# A minibinder against gamma-glutamylcyclotransferase, swap by swap

The target was gamma-glutamylcyclotransferase from Rhodococcus.

Target sequence: MATSRLACYLQGGRPAGGRHTNPGARDPSAPRGSMPLEIPGSIFFAGVSRVWGGGRAFYDPDAPGTVAARAFLVTQEQFEDIHAQEPECYDRVVALGDHAGAKMCTFTTWARGDMVDRNPPAPVYLATIADGLREAHDWDDARVMRYLSRLRAS

Starting binder: QPLRISVEDSPDAPVLERRVRLRRLALRGEMTPEDRAEEAALDAAGLDNRAVREIFLNRPAAFGGFLDNQ

Folding the sequences together gives this model.
């Protein structure tokens, strides 16, 4: 995730190419740090995003593979306020361990990727993901495009 | 220097899910007095027992959030 996208969840705003404005968090302060990481599992796209017009991204921790991720150091209040701005289909909290005295976690769905109506992501949504990958992982465009092609084929 | 990643359902999930549900109601302007009382009770329990918690979040195709237990 690009820092500019996270700023919409914290300070409020509308992401480039999005159709809806995030209300923001009660505490709009910038995250206190961030880092790239890789986590086990895969991504699938399903449902329909009212913001983007295509499938939403869901993390599947039970599937084989590796997901490129970026962790942001936020407060529990900020995490709750970010999560509350997401659709209710994001109803599963996954613990990812601890780092530097902080717990790692994320949210996804309990819905099974082999049981849902898969739907490809909108091009603008993929562009937002690509921006986040370039910012976080220092990947060149070819690496980013290979990764995104793998995600869409899942 | 490499991270140790484990993948589990969060033991904090029941409390976090209740807090997030209440925040969704608040964002929609749908909080009842009972809902506000529940949120205040959850906040007081957290404030009494814990320092500020810090969570990393990464979206979309990225995951990672941290709850800092202090």
């Amino acid at each position: 995730m690009a820092t500019s996208r996270l700023a919409c969840y914290l300070q409020g705003g509308r992401p480039a190419g999005g159709r809806h404005t995030n209300p923001g968090a009660r505490d709009p302060s910038a995250p206190r740090g961030s880092m790239p990481l890789e986590i086990p599992g895969s991504i699938f796209f399903a449902g329909v995003s009212r913001v983007w017009g295509g499938g939403r991204a869901f993390y599947d921790p039970d599937a084989p593979g590796t997901v490129a991720a970026r962790a942001f150091l936020v407060t529990q209040e900020q995490f709750e306020d970010i999560h509350a701005q997401e659709p209710e289909c994001y109803d599963r909290v996954v613990a990812l361990g601890d780092h530097a005295g902080a717990k790692m976690c994320t949210f996804t769905t309990w819905a099974r990727g082999d049981m849902v109506d898969r739907n490809p992501p909108a091009p603008v949504y993929l562009a937002t993901i690509a921006d986040g990958l370039r910012e976080a992982h220092d990947w060149d465009d070819a690496r980013v495009m290979r990764y995104l092609s793998r995600l869409r084929a899942s | 220097q490499p991270l140790r990643i484990s993948v589990e359902d969060s033991p904090d999930a029941p409390v976090l899910e209740r807090r997030v549900r209440l925040r969704r109601l608040a964002l929609r302007g749908e909080m009842t007095p009972e809902d506000r009382a529940e949120e205040a009770a959850l906040d007081a329990a957290g404030l009494d027992n814990r320092a500020v918690r810090e969570i990393f979040l990464n979206r979309p195709a990225a995951f990672g959030g941290f709850l800092d237990n202090q």

However plausible they look, the structures and binding effects described here were all computed, and none was measured.

## 1. L67A

Binder L67, in a loop near the C-terminus, had no lasting contact with the target. In the modelled complex, L67A was an affinity-enhancing swap, and this mutant became the incumbent.

The alanine found no steady partner either. Elsewhere, binder I5, E8 and D12 gained packing against target L37, G97 and K103, respectively, while the losses included a salt bridge from binder D9 to target R92. These distant changes offered no clear explanation.

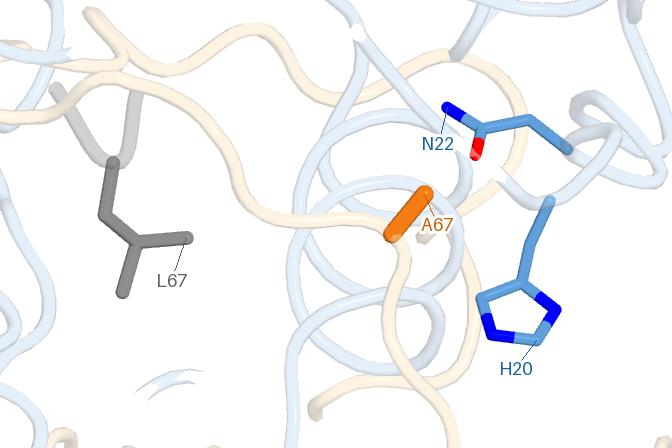
L67A near target H20 and N22, with the old binder laid onto the new pose (old side chain gray, new one orange, target residues blue). Each close-up shows one of several predicted models, with close polar atoms joined by dashes; the text follows the consensus of the predictions, so the two can differ.

## 2. I5V

Binder I5, in the N-terminal loop, rested against target L37, I39 and M104. With I5V, the binder was predicted to grip the target about as well as before, and the incumbent stayed.

Valine kept those partners and added target L96, suggesting that either branched side chain could cover this hydrophobic patch.

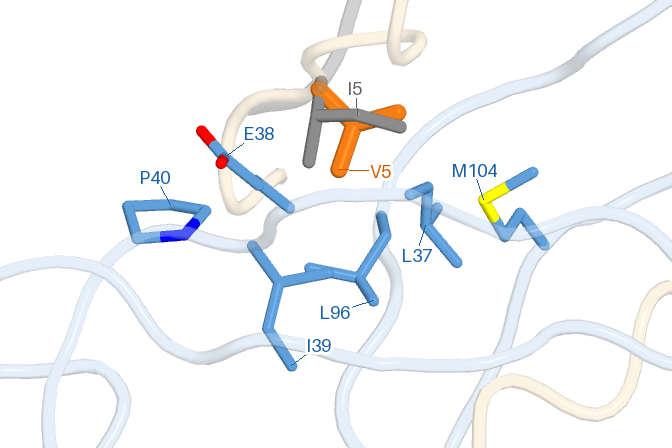
I5V beside target L37, I39, L96 and M104.

## 3. I55V

In the binder's strand, I55 made a backbone hydrogen bond with target V74 and lay against Q76, F79 and C105. Predicted binding was essentially unchanged in the I55V mutant, which was set aside.

The pose shifted, and valine retained only target F79, while binder F63 came away from target F58 and Y59. Apparently the interface could tolerate some rearrangement here.

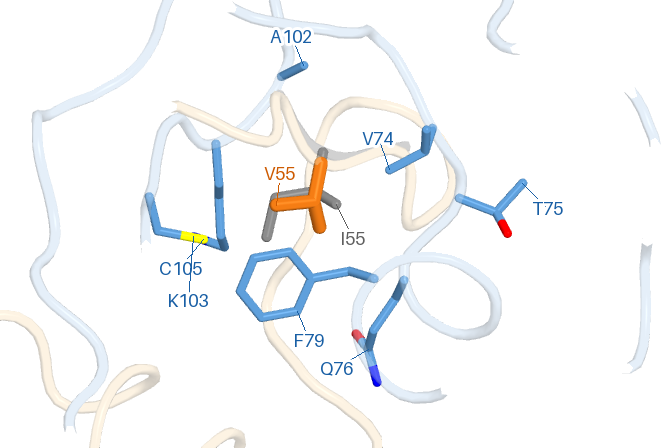
I55V among target V74, Q76, F79 and C105.

## 4. R23E

Binder R23, on the first helix, formed a salt bridge with target D81 and touched A84 and the similarly charged R26. R23E probably left the binder holding the target far less tightly, according to the prediction, and the incumbent kept its arginine.

The mutant could not be placed reliably on the target. Glutamate might have suited target R26, but it would also have put a negative charge near D81 and E80. Trading a salt bridge for repulsion was the likely cost.

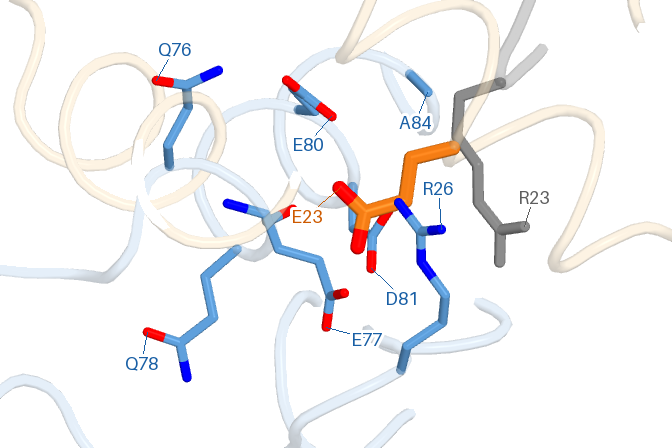
R23E laid onto the earlier design's pose, near target R26, E80, D81 and A84.

## 5. F56V

Binder F56, in the strand, nestled among target M35, A71, L73, H99, A102 and M104, with backbone hydrogen bonds to K103 and C105. F56V made no appreciable difference to computed complex formation, so the incumbent stood.

In a shifted pose, valine touched target F72 and bonded to the backbone of R70, while binder N58 lost its backbone bond to target C105. The alternative strand pairing may have compensated for the missing ring.

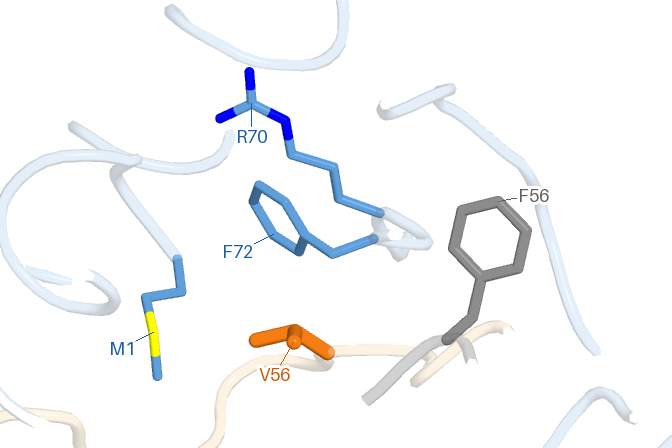
F56V near target M1, R70 and F72, with the old binder laid onto the new pose.

## 6. F66L

Binder F66, in the C-terminal loop, leaned on target Y125. Introducing F66L left predicted affinity about where it was, and the swap was not kept.

Leucine instead met target M1, Y9 and E86, and its backbone hydrogen-bonded to Y9 and E86. The loop seemed to have alternative resting places of similar value.

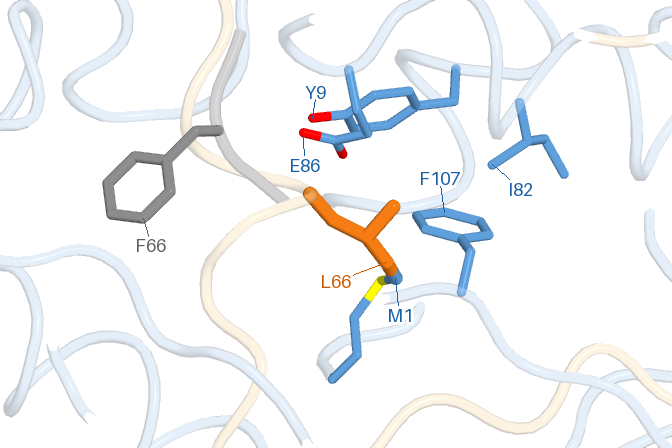
F66L near target M1, Y9 and E86, with the old binder superposed on the new pose.

## 7. E8F

Binder E8, in the N-terminal loop, paired its backbone with target A95 and touched G97. In the modelled complex, E8F was affinity-neutral, leaving the incumbent in place.

Phenylalanine preserved the backbone bond and spread across target A95, L96 and G97. Since the extra packing brought no clear benefit, the main chain probably mattered more than the side chain.

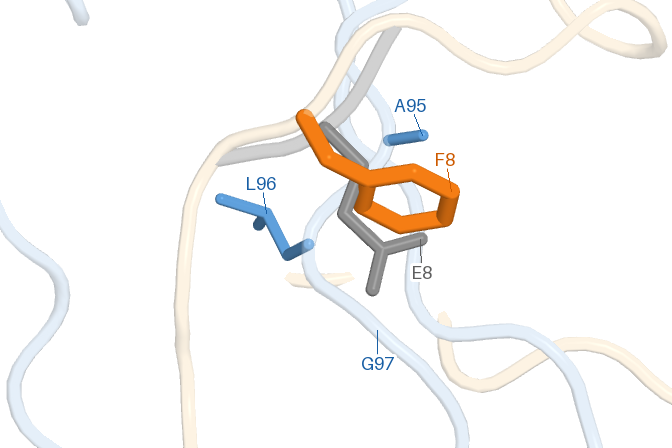
E8F alongside target A95, L96 and G97.

## 8. F63A

The ring of binder F63, in the loop after the strand, sat against target A57, F58 and Y59. With F63A, the binder's expected grip was about the same, and the incumbent remained.

The pose moved, bringing alanine to target V51. Binder R50 gained a salt bridge with target D98, while binder E54 lost one with target R32. Such exchanges may have roughly cancelled.

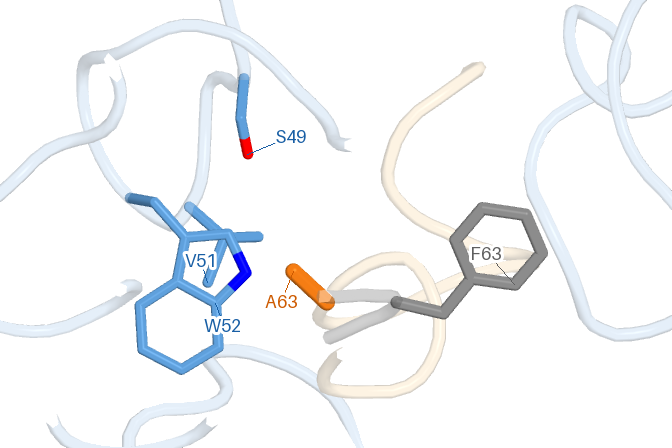
F63A near target S49, V51 and W52, with the old binder laid onto the new pose.

## 9. I55T

This swap put a polar side chain at binder I55, which contacted target Q76, F79 and C105 and bonded to the backbone of V74. In predicted binding, the I55T mutant was about level with the incumbent and did not replace it.

Threonine kept only the contact with target C105. Together with the valine mutant, this suggested that isoleucine's full hydrophobic bulk was dispensable, at least among beta-branched residues, which suit strands.

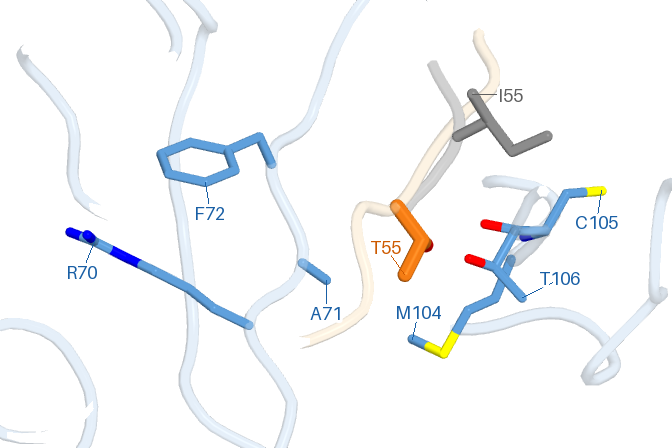
I55T near target F72, M104 and C105, with the old binder superposed on the new pose.

## 10. R28G

Binder R28, on the first helix, formed a salt bridge with target E88. By the prediction, R28G probably left the binder attached much less tightly, and it was discarded.

No trustworthy pose emerged. Glycine removed the charge that paired with target E88 and also tends to destabilize helices. Either effect could have contributed, and this mutant did not separate them.

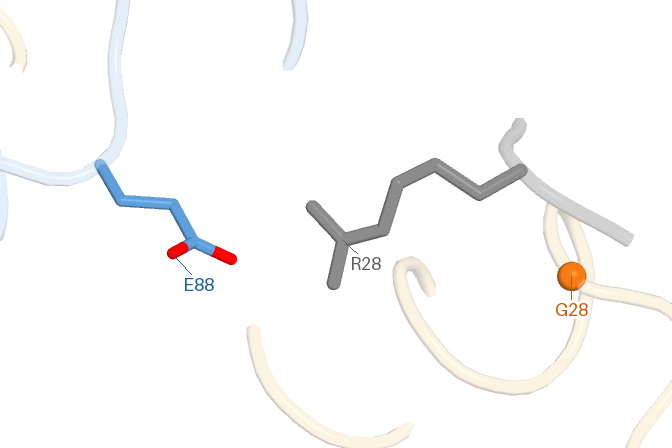
R28G laid onto the earlier design's pose, with target E88.

## 11. E8V

Binder E8 still lay against target G97 and shared a backbone hydrogen bond with A95. The computed consequence of E8V for complex formation was negligible, so glutamate stayed.

Valine held the same bond and touched target A95 and G97. Acidic, aromatic and small branched residues had now fared alike, strengthening the inference that this position worked through its backbone.

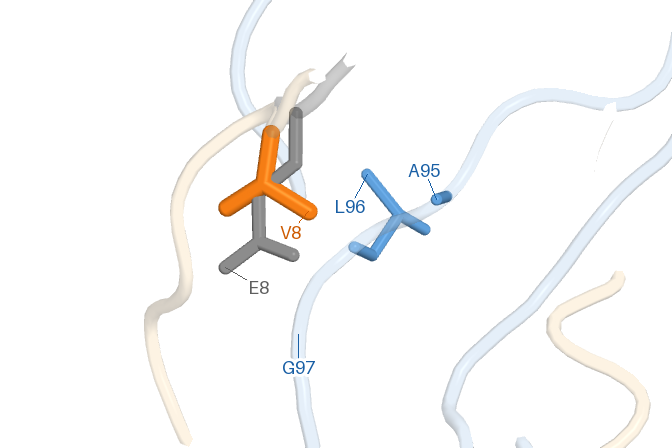
E8V alongside target A95, L96 and G97.

## 12. L47G

Binder L47, in the loop preceding the strand, only grazed target Q76. Introducing L47G increased predicted affinity, and this mutant, which also carried L67A, became the incumbent.

Glycine made no persistent contact. Binder L27 lost its packing on target A84, and binder D68 its salt bridge with target R56, so the contacts did not explain the gain. Glycine's backbone freedom may have eased the approach to the strand.

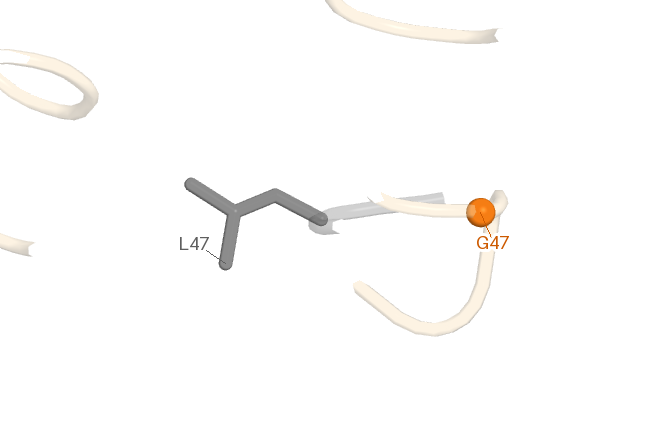
L47G with the old binder laid onto the new pose and no target residue close enough to draw.

## 13. N58V

Binder N58, in the strand, lay against target L37 and L96 and hydrogen-bonded to C105 and T106. For the modelled complex, N58V was an affinity-enhancing swap, and it joined L47G and L67A in the incumbent.

Valine gave up the side-chain hydrogen bond to target C105 but kept the bonds made by its own backbone, and it settled against target I39, L96 and C105. A nonpolar, strand-favoring residue probably suited these hydrophobic surroundings better than an amide.

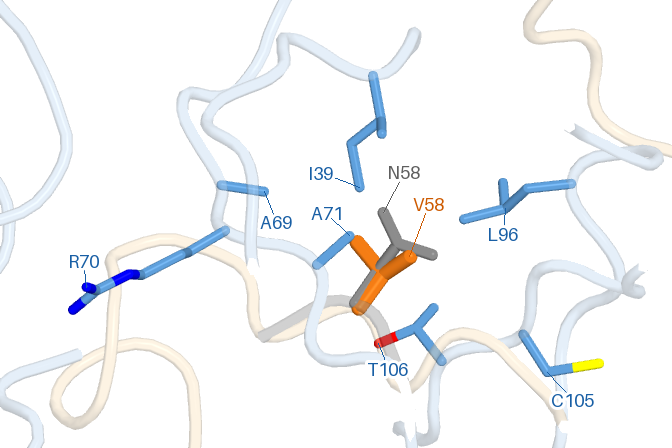
N58V among target I39, L96, C105 and T106.

## 14. F56L

In the incumbent, binder F56 still occupied the patch formed by target M35, A71, L73, H99, A102 and M104. With F56L, the binder was predicted to hold on about equally well, and phenylalanine was retained.

Leucine reached all of these except target M35 and preserved the backbone bonds to K103 and C105. Unlike valine earlier, it maintained the strand pairing, but neither result suggested a need for an aromatic ring.

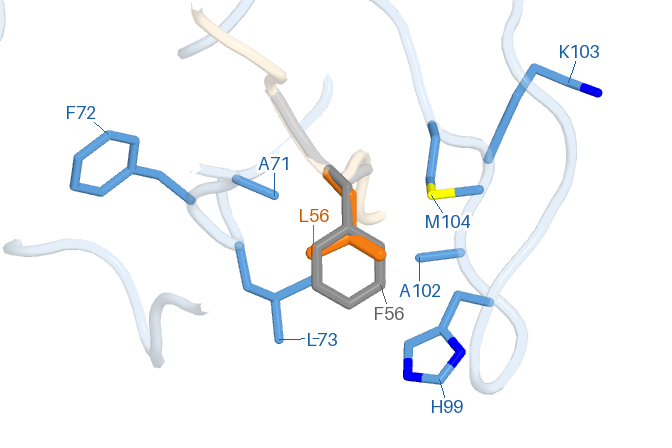
F56L among target A71, L73, H99, A102 and M104.

## 15. F66Y

Binder F66 now rested on target Y90 and F107. As far as predicted binding went, the F66Y mutant was effectively unchanged, and the incumbent stood.

Tyrosine merely brushed target E86 and P87. As with leucine, changing partners cost little, which suggested that this position was not a firm anchor.

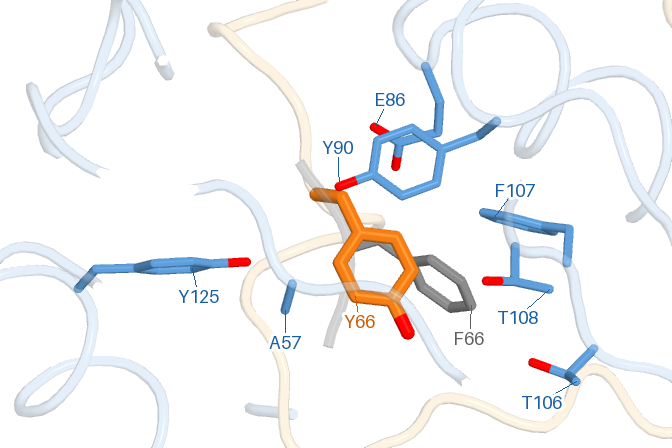
F66Y near target E86, Y90 and F107.

## 16. N69S

Binder N69, next to the C-terminus, touched target P15 and H20 and hydrogen-bonded to N22 and the backbone of H20. N69S was expected to leave the binder bound about as tightly, and it was not carried forward.

Serine lay against target P87 instead, while binder A62 and F63 picked up target I43 and F107, respectively. The lost hydrogen bonds were perhaps worth little, or were offset by this packing.

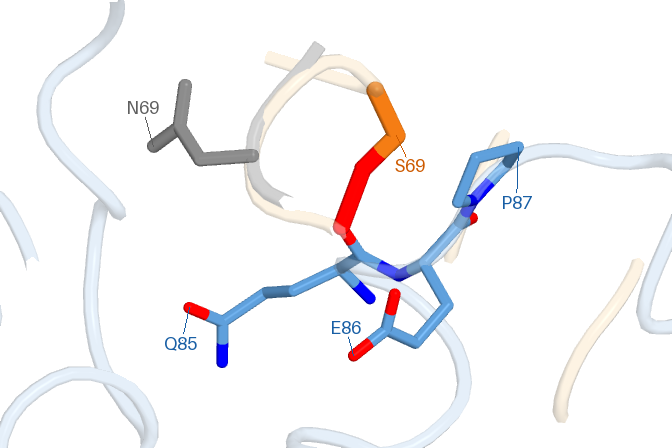
N69S near target Q85, E86 and P87, with the old binder laid onto the new pose.

## 17. V58I

Binder V58 sat against target I39, L96 and C105, its backbone bonded to C105 and T106. V58I brought no real gain or loss in computed complex formation, so the incumbent kept valine.

Isoleucine retained these interactions and extended to target L37, A71 and M104. The site evidently had room for more, but valine seemed already to supply the useful hydrophobic character.

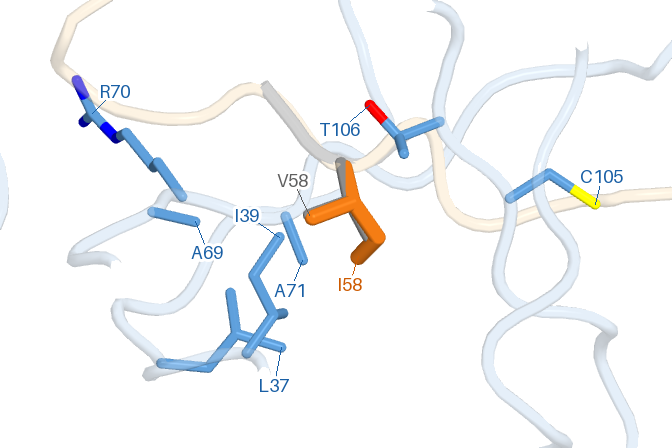
V58I among target L37, I39, A71, C105 and T106.

## The best design and what the target wanted

The best design of the series was the mutant from trial 13, carrying L47G, N58V and L67A. It was predicted to bind far better than the starting binder, and its interface was modelled with confidence.

Final binder: QPLRISVEDSPDAPVLERRVRLRRLALRGEMTPEDRAEEAALDAAGGDNRAVREIFLVRPAAFGGFADNQ

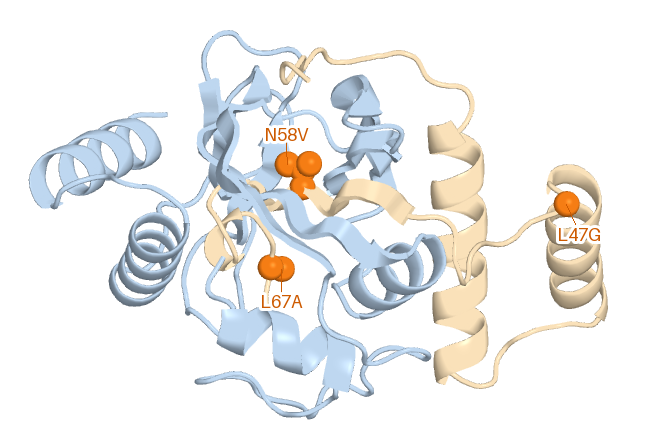
The whole final complex, with the target pale blue, the binder pale orange and the swapped residues G47, V58 and A67 as orange spheres.

The predictions favored keeping arginine at binder positions 23 and 28, on a helix facing target D81 and E88. Charge reversal at the former and glycine at the latter caused the only large losses, and were the swaps to avoid.

They also favored a strand, around binder positions 54 to 59, that paired with the target's backbone and covered its hydrophobic surface. Position 58 did best with a branched nonpolar residue, valine or isoleucine, against target I39, L96 and C105. Binder positions 55 and 56 accepted smaller side chains, although sometimes in an altered pose.

In the binder's loops, the predictions preferred glycine at 47 and alanine at 67 to leucines with little to touch, for reasons that remained uncertain. Positions 5, 8, 63, 66 and 69 tolerated every swap tried, and simply adding contacts, as E8F did, was not enough to improve predicted binding.